Scientist: The target is an OmpR/PhoB-type domain-containing protein from Sphingomonas, a member of a DNA-binding domain family. Its sequence: MRMAFACASGACSPEELAAWIVRVARPAPIRCGGIEIDTVDRSVRREGVAVSLLAREYRLLLHLARRAGECVSRRDLLAAVWGLRFDPGTNVVAVHVSRLRGRLDPGFATSAIETVKGVGYRLVG
The binder is a nanobody, numbered straight along its chain rather than by an antibody scheme. The starting sequence, our first baseline: QVQLQESGGGLVQAGGSLRLSCAASAANFRLYDVGWYRQAPGKERAAAAAAMSNGNTNAADSVKGRFTISRDNAKNTVYLQMNSLKPEDTAVYYCAAWNDLDPFGFYWGQGTQVTVSS

Predicted complex (target, then binder):
């Protein structure tokens, strides 16, 4: 979908108006390598292939993508994705990164997510 | 699906105590991590304390020693005992539950207001 305005001037059909409004208000997709995230419809593609994510997996991916090229620590992920600013004493981040890889990586030679040992995780696409 | 209902909030003077309760409707509640989150006006919602399914509990530094989270898996209930309350603890408190295998992510209660007057 995209979105429409000769209608800012009042000279278009309701369909053109609706399309223009959605197009103008729509933030650009986030891209990192072959990963594309459309935050309006919460859709994810890798090299054009649609990827279905659970809510927590999407939130994790989005946080990595907004910091693409940076190593994001376990502490940062706990705070951003779980709202936990203390250590829960579980493997919840590692488990979710593993699940996210299972969603993104089938059919591809390399993982979209790099583990930086002792530091955290990086989306590489 | 998980439904959560908080109770026990209210108005209390500084130095006082409250006990919040959260009733959960969930199959296999013991497999869920649970937490009490709070949000003051203009601030992000963040966990005050969490009780993980593996038995671990922890709390934010700002409430350690004053707040104790506990859970009763047989009753599908989570508690937050809040002692030595301060005006800074004023917030809406939300019960939350989540599970690594649950496709819906986080479940939230409606929240209960805690107001601590000086």
């Amino acid at each position: 979908m995209r979105m429409a305005f000769a209608c800012a001037s009042g000279a278009c059909s309701p369909e053109e108006l609706a399309a223009w409004i959605v197009r103008v208000a729509r933030p650009a997709p986030i891209r990192c390598g072959g990963i594309e995230i459309d935050t309006v419809d919460r859709s994810v593609r890798r090299e054009g292939v649609a990827v279905s994510l659970l809510a927590r997996e999407y939130r994790l991916l989005l946080h990595l993508a907004r910091r693409a090229g940076e190593c994001v620590s376990r502490r940062d992920l706990l705070a951003a994705v779980w709202g936990l600013r203390f250590d829960p004493g579980t493997n919840v981040v590692a488990v979710h990164v593993s699940r996210l890889r299972g969603r993104l990586d089938p059919g591809f030679a390399t993982s979209a997510i790099e583990t930086v040992k002792g530091v955290g995780y990086r989306l590489v696409g | 699906q998980v439904q959560l209902q908080e109770s026990g909030g209210g108005l209390v003077q500084a130095g006082g105590s409250l006990r919040l309760s959260c009733a959960a409707s969930a199959a296999n509640f013991r497999l869920y991590d649970v937490g009490w989150y709070r949000q003051a006006p203009g601030k992000e919602r963040a966990a005050a304390a969490a009780a993980m399914s593996n038995g671990n509990t922890n709390a934010a530094d700002s409430v350690k020693g004053r707040f104790t989270i506990s859970r009763d898996n047989a009753k599908n209930t989570v508690y937050l005992q809040m002692n030595s309350l301060k005006p800074e603890d004023t917030a809406v408190y939300y019960c939350a539950a989540w599970n690594d295998l649950d496709p819906f992510g986080f479940y939230w209660g409606q929240g209960t207001q805690v107001t601590v007057s000086s």
Where does it sit?

Colleague: On a patch of the target made of helix residues A55, R56, R59, W82, H96 and R99, and loop residues L54 and G83 to T90. All of this is computed: no assay stands behind any structure or binding effect here, only a model's prediction. In the modelled complex, the binder's framework supplies Y37, which hydrogen-bonds to the backbone of target W82, E44, which forms a salt bridge with R85, and A47, which pairs backbone to backbone with G83. A50 and A60 pack against F86. CDR2 covers the 86-90 loop, and CDR3 covers the helices.

Scientist: Start in CDR3, with F104->Y and G105->R. F104 lightly touches the target's A55, and G105 lightly touches R56. Is this mutant expected to be affinity-enhancing or affinity-reducing?

Colleague: Expected to be reducing, and by a lot, so the baseline stays. The model finds no pose it trusts, so there are no new contacts to read. One possible reason is that R105 brings bulk and positive charge towards R56, which is also positive.

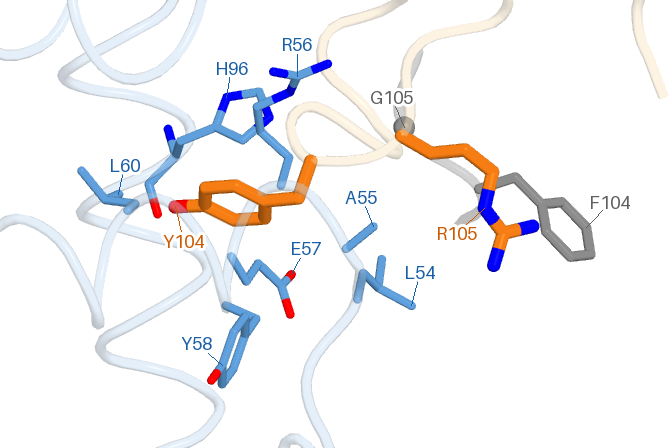
Close-up of F104->Y and G105->R laid onto the earlier design's pose, near target L54, A55, R56 and H96; old side chains are gray, new ones orange, target residues blue. Only one of the repeated predictions is pictured each time, with dashes for its possible hydrogen bonds; the description keeps to bonds found in a majority of the models.

Scientist: Next, a triple mutant: M52->T, W98->D and F106->D. M52 packs on target P88 and T90, W98 on W82, and F106 on R56 and W82. Would these replacements hurt how the binder sticks to the target?

Colleague: Yes, they're predicted to hurt badly, and the baseline is unchanged. The interface is no longer placed with any confidence. Three large nonpolar or aromatic side chains give way to small or charged ones, so lost packing is a likely cause, though the trial can't say which loss matters most.

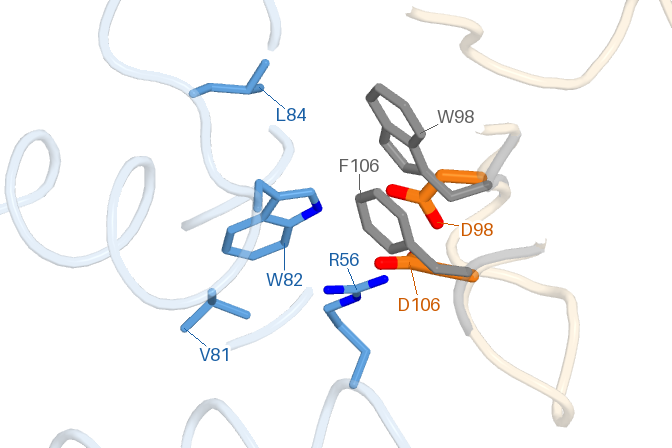
Close-up of F106->D and W98->D laid onto the earlier design's pose, near target R56, V81, W82 and L84.

Scientist: Then N56->L, A59->L and F106->Y. The N56 side chain hydrogen-bonds to the backbone of target G89, A59 brushes F86, and F106 packs on R56 and W82. With this mutant, does the binder become less sticky toward the target?

Colleague: Yes, much less sticky, according to the prediction. We keep the baseline. No dependable binding mode emerges. L56 can't hydrogen-bond through its side chain as N56 does, which may contribute, but the three replacements aren't separated.

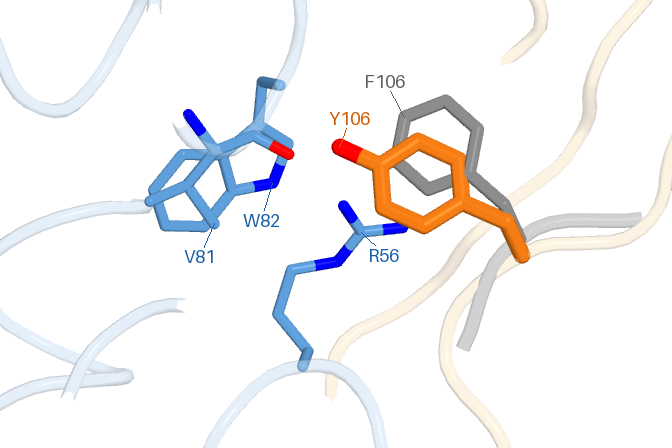
Close-up of F106->Y laid onto the earlier design's pose, near target R56, V81 and W82.

Scientist: What about D100->N with F104->V? D100 hydrogen-bonds to and packs on target H96, and its backbone hydrogen-bonds to R99. F104 only grazes A55. In terms of binding, is this an improvement or a regression over the baseline?

Colleague: A regression, and a large one by the model's estimate, so nothing carries forward. The model can't settle the complex, and the old contacts don't show which of the two replacements is responsible.

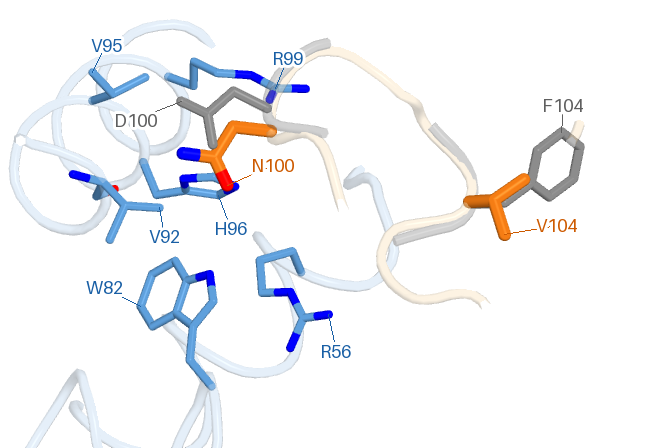
Close-up of D100->N and F104->V laid onto the earlier design's pose, near target R56, W82, H96 and R99.

Scientist: Now M52->T and F106->D together, leaving W98 alone. M52 packs on target P88 and T90, F106 on R56 and W82. Is this mutant worse at binding the target than the baseline?

Colleague: Yes, it is predicted to be far worse, and the baseline holds. Again there is no reliable pose. So W98->D isn't needed for this pair to fail. T52 is smaller and more polar than M52, which may weaken the packing on P88, but F106->D could equally be involved.

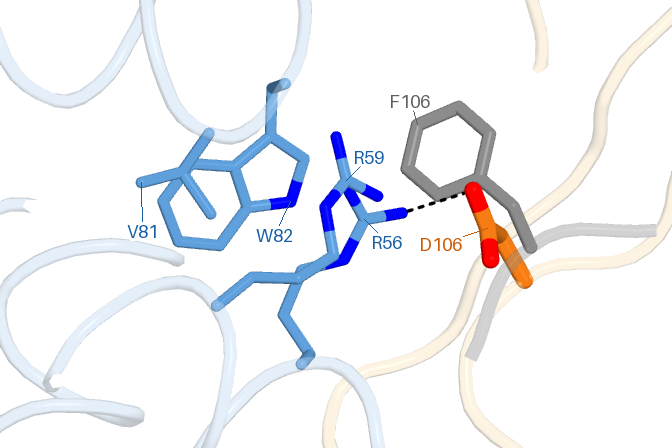
Close-up of F106->D, near target R56, R59, V81 and W82.

Scientist: F106->D again, this time with L101->R. L101 lightly touches target R99, and F106 packs on R56 and W82. How does binding shift, if at all?

Colleague: It shifts upward in the prediction, a plain gain, and this mutant becomes the new baseline. D106 now forms salt bridges with target R56 and R59, while R101 sits close to R99, a like charge. The likely benefit is D106's negative charge facing two arginines. Still, the replacements came as a pair, so the credit can't be divided.

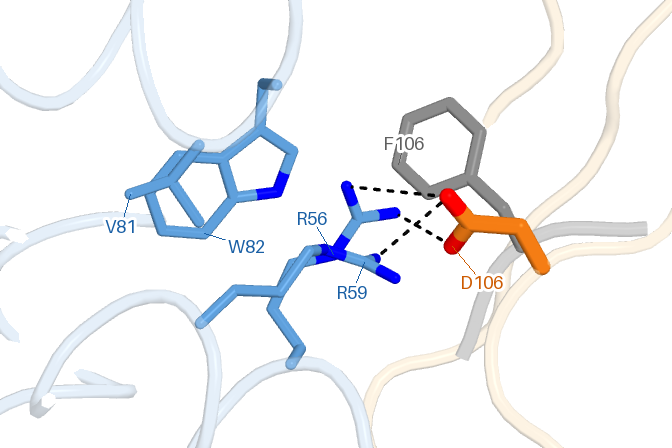
Close-up of F106->D, near target R56, R59, V81 and W82.

Scientist: From that baseline, M52->L and N56->S in CDR2. M52 packs on target P88 and T90, and the N56 side chain hydrogen-bonds to the backbone of G89. Affinity-enhancing or affinity-reducing?

Colleague: Expected to be strongly reducing, so the baseline stays put. The modelled interface loses its definition. S56 is polar but shorter than N56, so it may not reach G89 as well. L52 is still nonpolar, so lost greasiness is not an obvious explanation there.

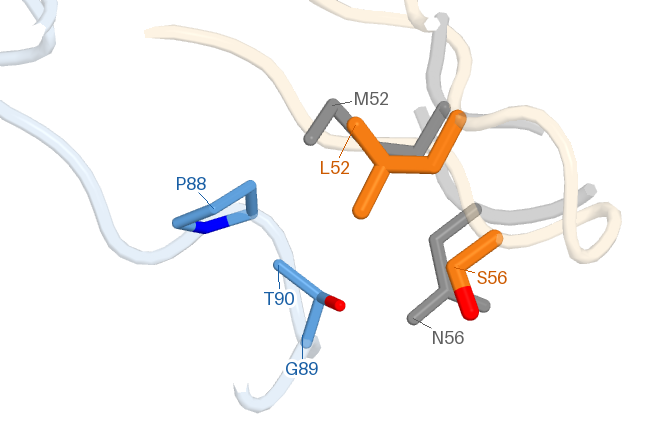
Close-up of M52->L and N56->S, near target P88, G89 and T90.

Scientist: D100->N, G105->N and D106->G? D100 holds target H96 and R99 as before, G105 barely meets A55, and D106 has its salt bridges with R56 and R59. Would this hurt binding?

Colleague: Yes, severely, the model predicts, and we don't adopt it. No trustworthy arrangement comes out. G106 has no charge to offer R56 and R59, which is a plausible part of the loss, but the other two replacements can't be cleared.

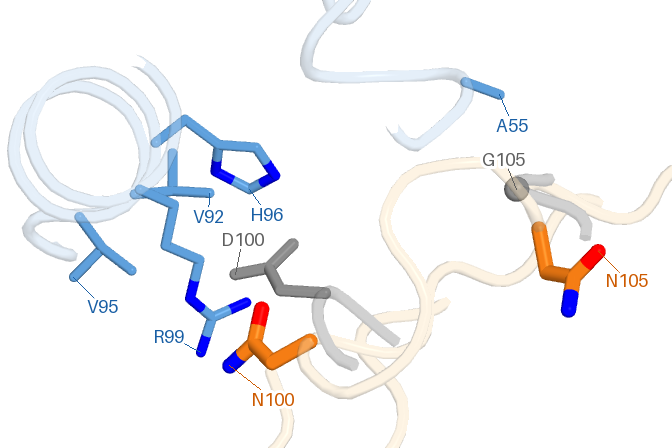
Close-up of D100->N and G105->N laid onto the earlier design's pose, near target A55, V92, H96 and R99.

Scientist: Another triple: N54->G, N58->G and D100->P. N54 lightly touches target G89 and T90. N58 packs on F86, and its side chain hydrogen-bonds to the backbone of D87. D100 makes its usual contacts with H96 and R99. Does the binder become less sticky?

Colleague: No, it should be about equally sticky, so the baseline remains. G54 loses steady contact, and G58 only skims F86 and P88. P100 packs on V95 and H96, and its backbone keeps the hydrogen bond to R99. That retained contact may help offset what CDR2 gives up.

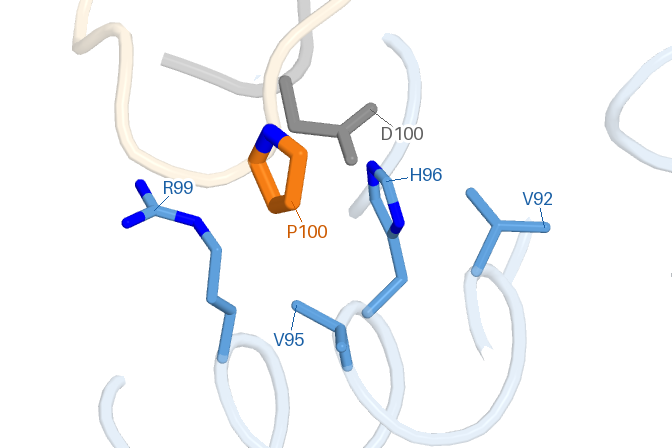
Close-up of D100->P, near target V92, V95, H96 and R99.

Scientist: Now charge changes: N58->K and R101->E. N58 packs on target F86 and bonds to the backbone of D87, while R101 sits near R99, like beside like. Improvement or regression?

Colleague: A steep regression, as predicted, and the baseline survives. The complex has no confident placement. Simple charge reasoning would have favoured both replacements, K58 near D87 and E101 near R99, so the contacts leave this one unexplained.

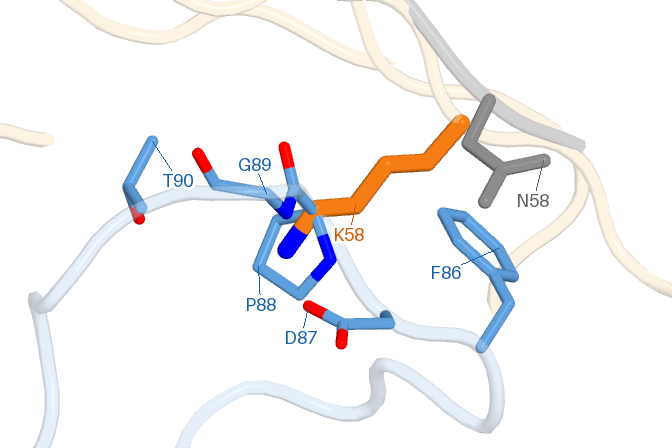
Close-up of N58->K laid onto the earlier design's pose, near target F86, D87, P88, G89 and T90.

Scientist: A59->L, D100->T and G105->A? A59 just touches target F86, D100 engages H96 and R99, and G105 lies lightly against A55. Is this mutant worse than the baseline?

Colleague: Yes, much worse in the model's view, so it is set aside. The pose can't be trusted. L59 is considerably bulkier than A59 and may crowd the spot near F86, but that is only one candidate among three.

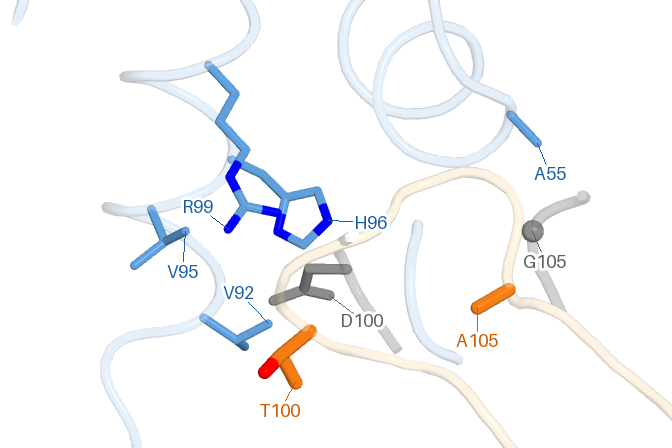
Close-up of D100->T and G105->A laid onto the earlier design's pose, near target A55, V92, V95, H96 and R99.

Scientist: R30->S, D100->G and D102->E. R30, in CDR1, and D102 have no steady contact with the target, while D100 has its bonds to H96 and R99. Which way does binding shift?

Colleague: Upward, by a plain margin in the prediction, and this becomes the baseline. E102 gains a backbone-to-backbone hydrogen bond with target A55. But G100 only lightly touches L54, H96 and R99, S30 still touches nothing steadily, and D106 loses its salt bridge with R59. The new bond may help, but the contacts don't fully account for the gain.

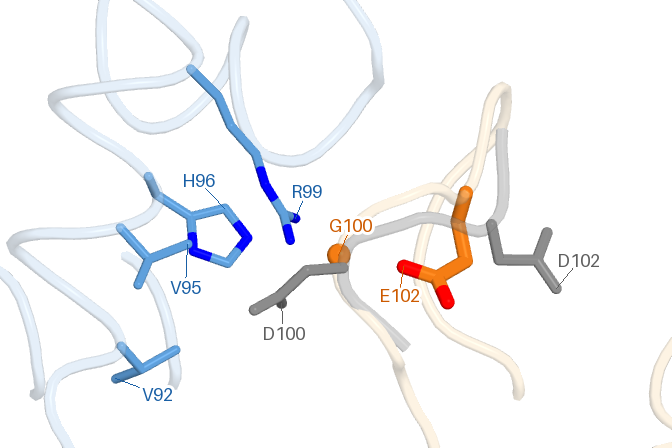
Close-up of D100->G and D102->E, near target V92, V95, H96 and R99.

Scientist: On that new baseline, N56->Y, W98->D and E102->D. N56 bonds to the backbone of target G89, W98 packs on R56 and W82, and E102 pairs with A55 through its backbone. Enhancing or reducing?

Colleague: Expected to be reducing, by a large amount, so the baseline stands. The model offers no firm pose. D98 lacks the aromatic surface that W98 lays against W82, a likely contributor, though not an isolated one.

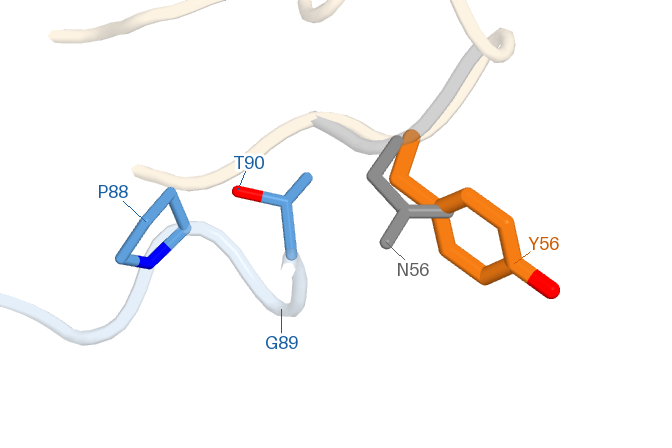
Close-up of N56->Y laid onto the earlier design's pose, near target P88, G89 and T90.

Scientist: M52->L with P103->F? M52 packs on target P88 and T90, and P103 lightly touches L54 and A55. Would that hurt?

Colleague: Yes, a heavy loss is predicted, and the baseline is retained. The binding mode is left unresolved. F103 is bulkier than P103 and may not fit against L54 and A55, but M52->L could also be to blame.

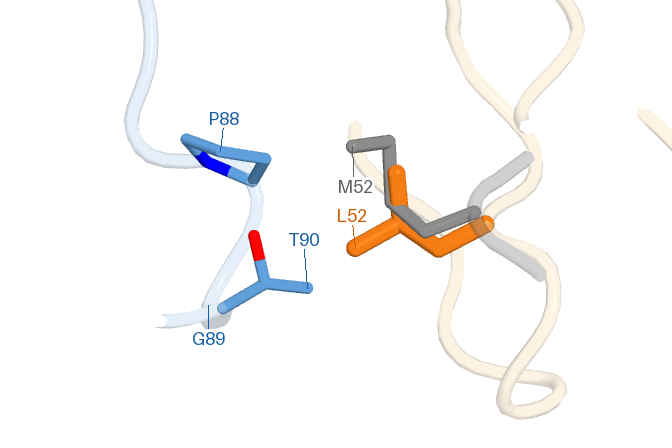
Close-up of M52->L laid onto the earlier design's pose, near target P88, G89 and T90.

Scientist: Last, N58->V and F104->I. N58 packs on target F86 and bonds to the backbone of D87, while F104 grazes A55. Less sticky?

Colleague: Yes, far less sticky, the model expects, so this isn't carried forward. No credible pose appears. V58 can't make the side-chain hydrogen bond to D87, but neither could G58, which came through in a mutant on par with its baseline. That loss alone doesn't explain the drop.

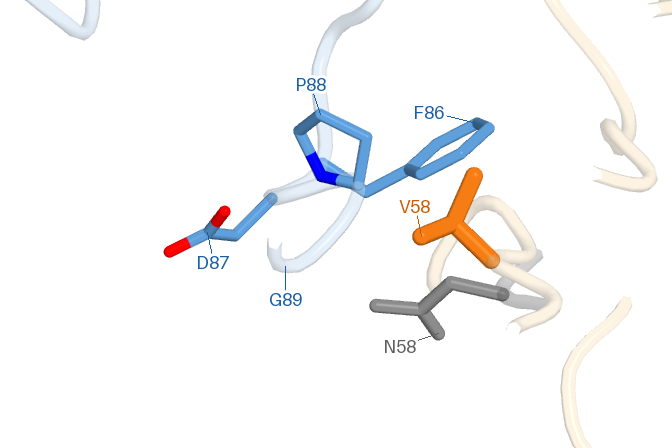
Close-up of N58->V laid onto the earlier design's pose, near target F86, D87, P88 and G89.

Scientist: So which design finishes on top?

Colleague: The one carrying L101->R, F106->D, R30->S, D100->G and D102->E. It is predicted to bind far better than the start, with moderate confidence in the modelled interface. Its sequence: QVQLQESGGGLVQAGGSLRLSCAASAANFSLYDVGWYRQAPGKERAAAAAAMSNGNTNAADSVKGRFTISRDNAKNTVYLQMNSLKPEDTAVYYCAAWNGREPFGDYWGQGTQVTVSS

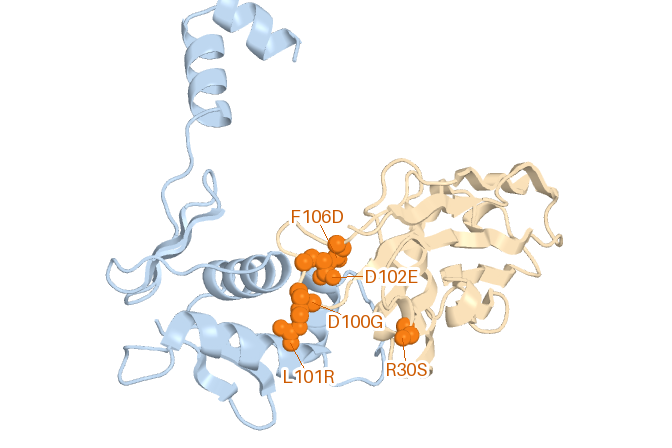
The whole final complex, target pale blue and binder pale orange, with the side chains that differ from the start as orange spheres.

Scientist: What does this target want from a binder, then?

Colleague: The predictions favor a negative side chain at 106, facing the target's R56 and R59. D106 is in both gains, yet F106->D also sat in two failures alongside M52->T, so its setting matters. They favor keeping W98 as an aromatic against W82, M52 as the nonpolar contact on P88 and T90, and N56 as the side chain that bonds to G89's backbone. Every mutant that changed one of those three fell sharply, though always with other replacements present.

Position 100 is more permissive: G and P appear in mutants that gain or hold level, N and T only in failures. At 58, G is tolerated in one combination, while K and V appear only in losses. Be wary of L at 59, and of any change at F104 or G105, since none tried there came through, though none was tested alone. The framework contacts from Y37, E44 and A47 were never varied. They persist in the final model, so keeping them is the cautious choice, not a tested rule.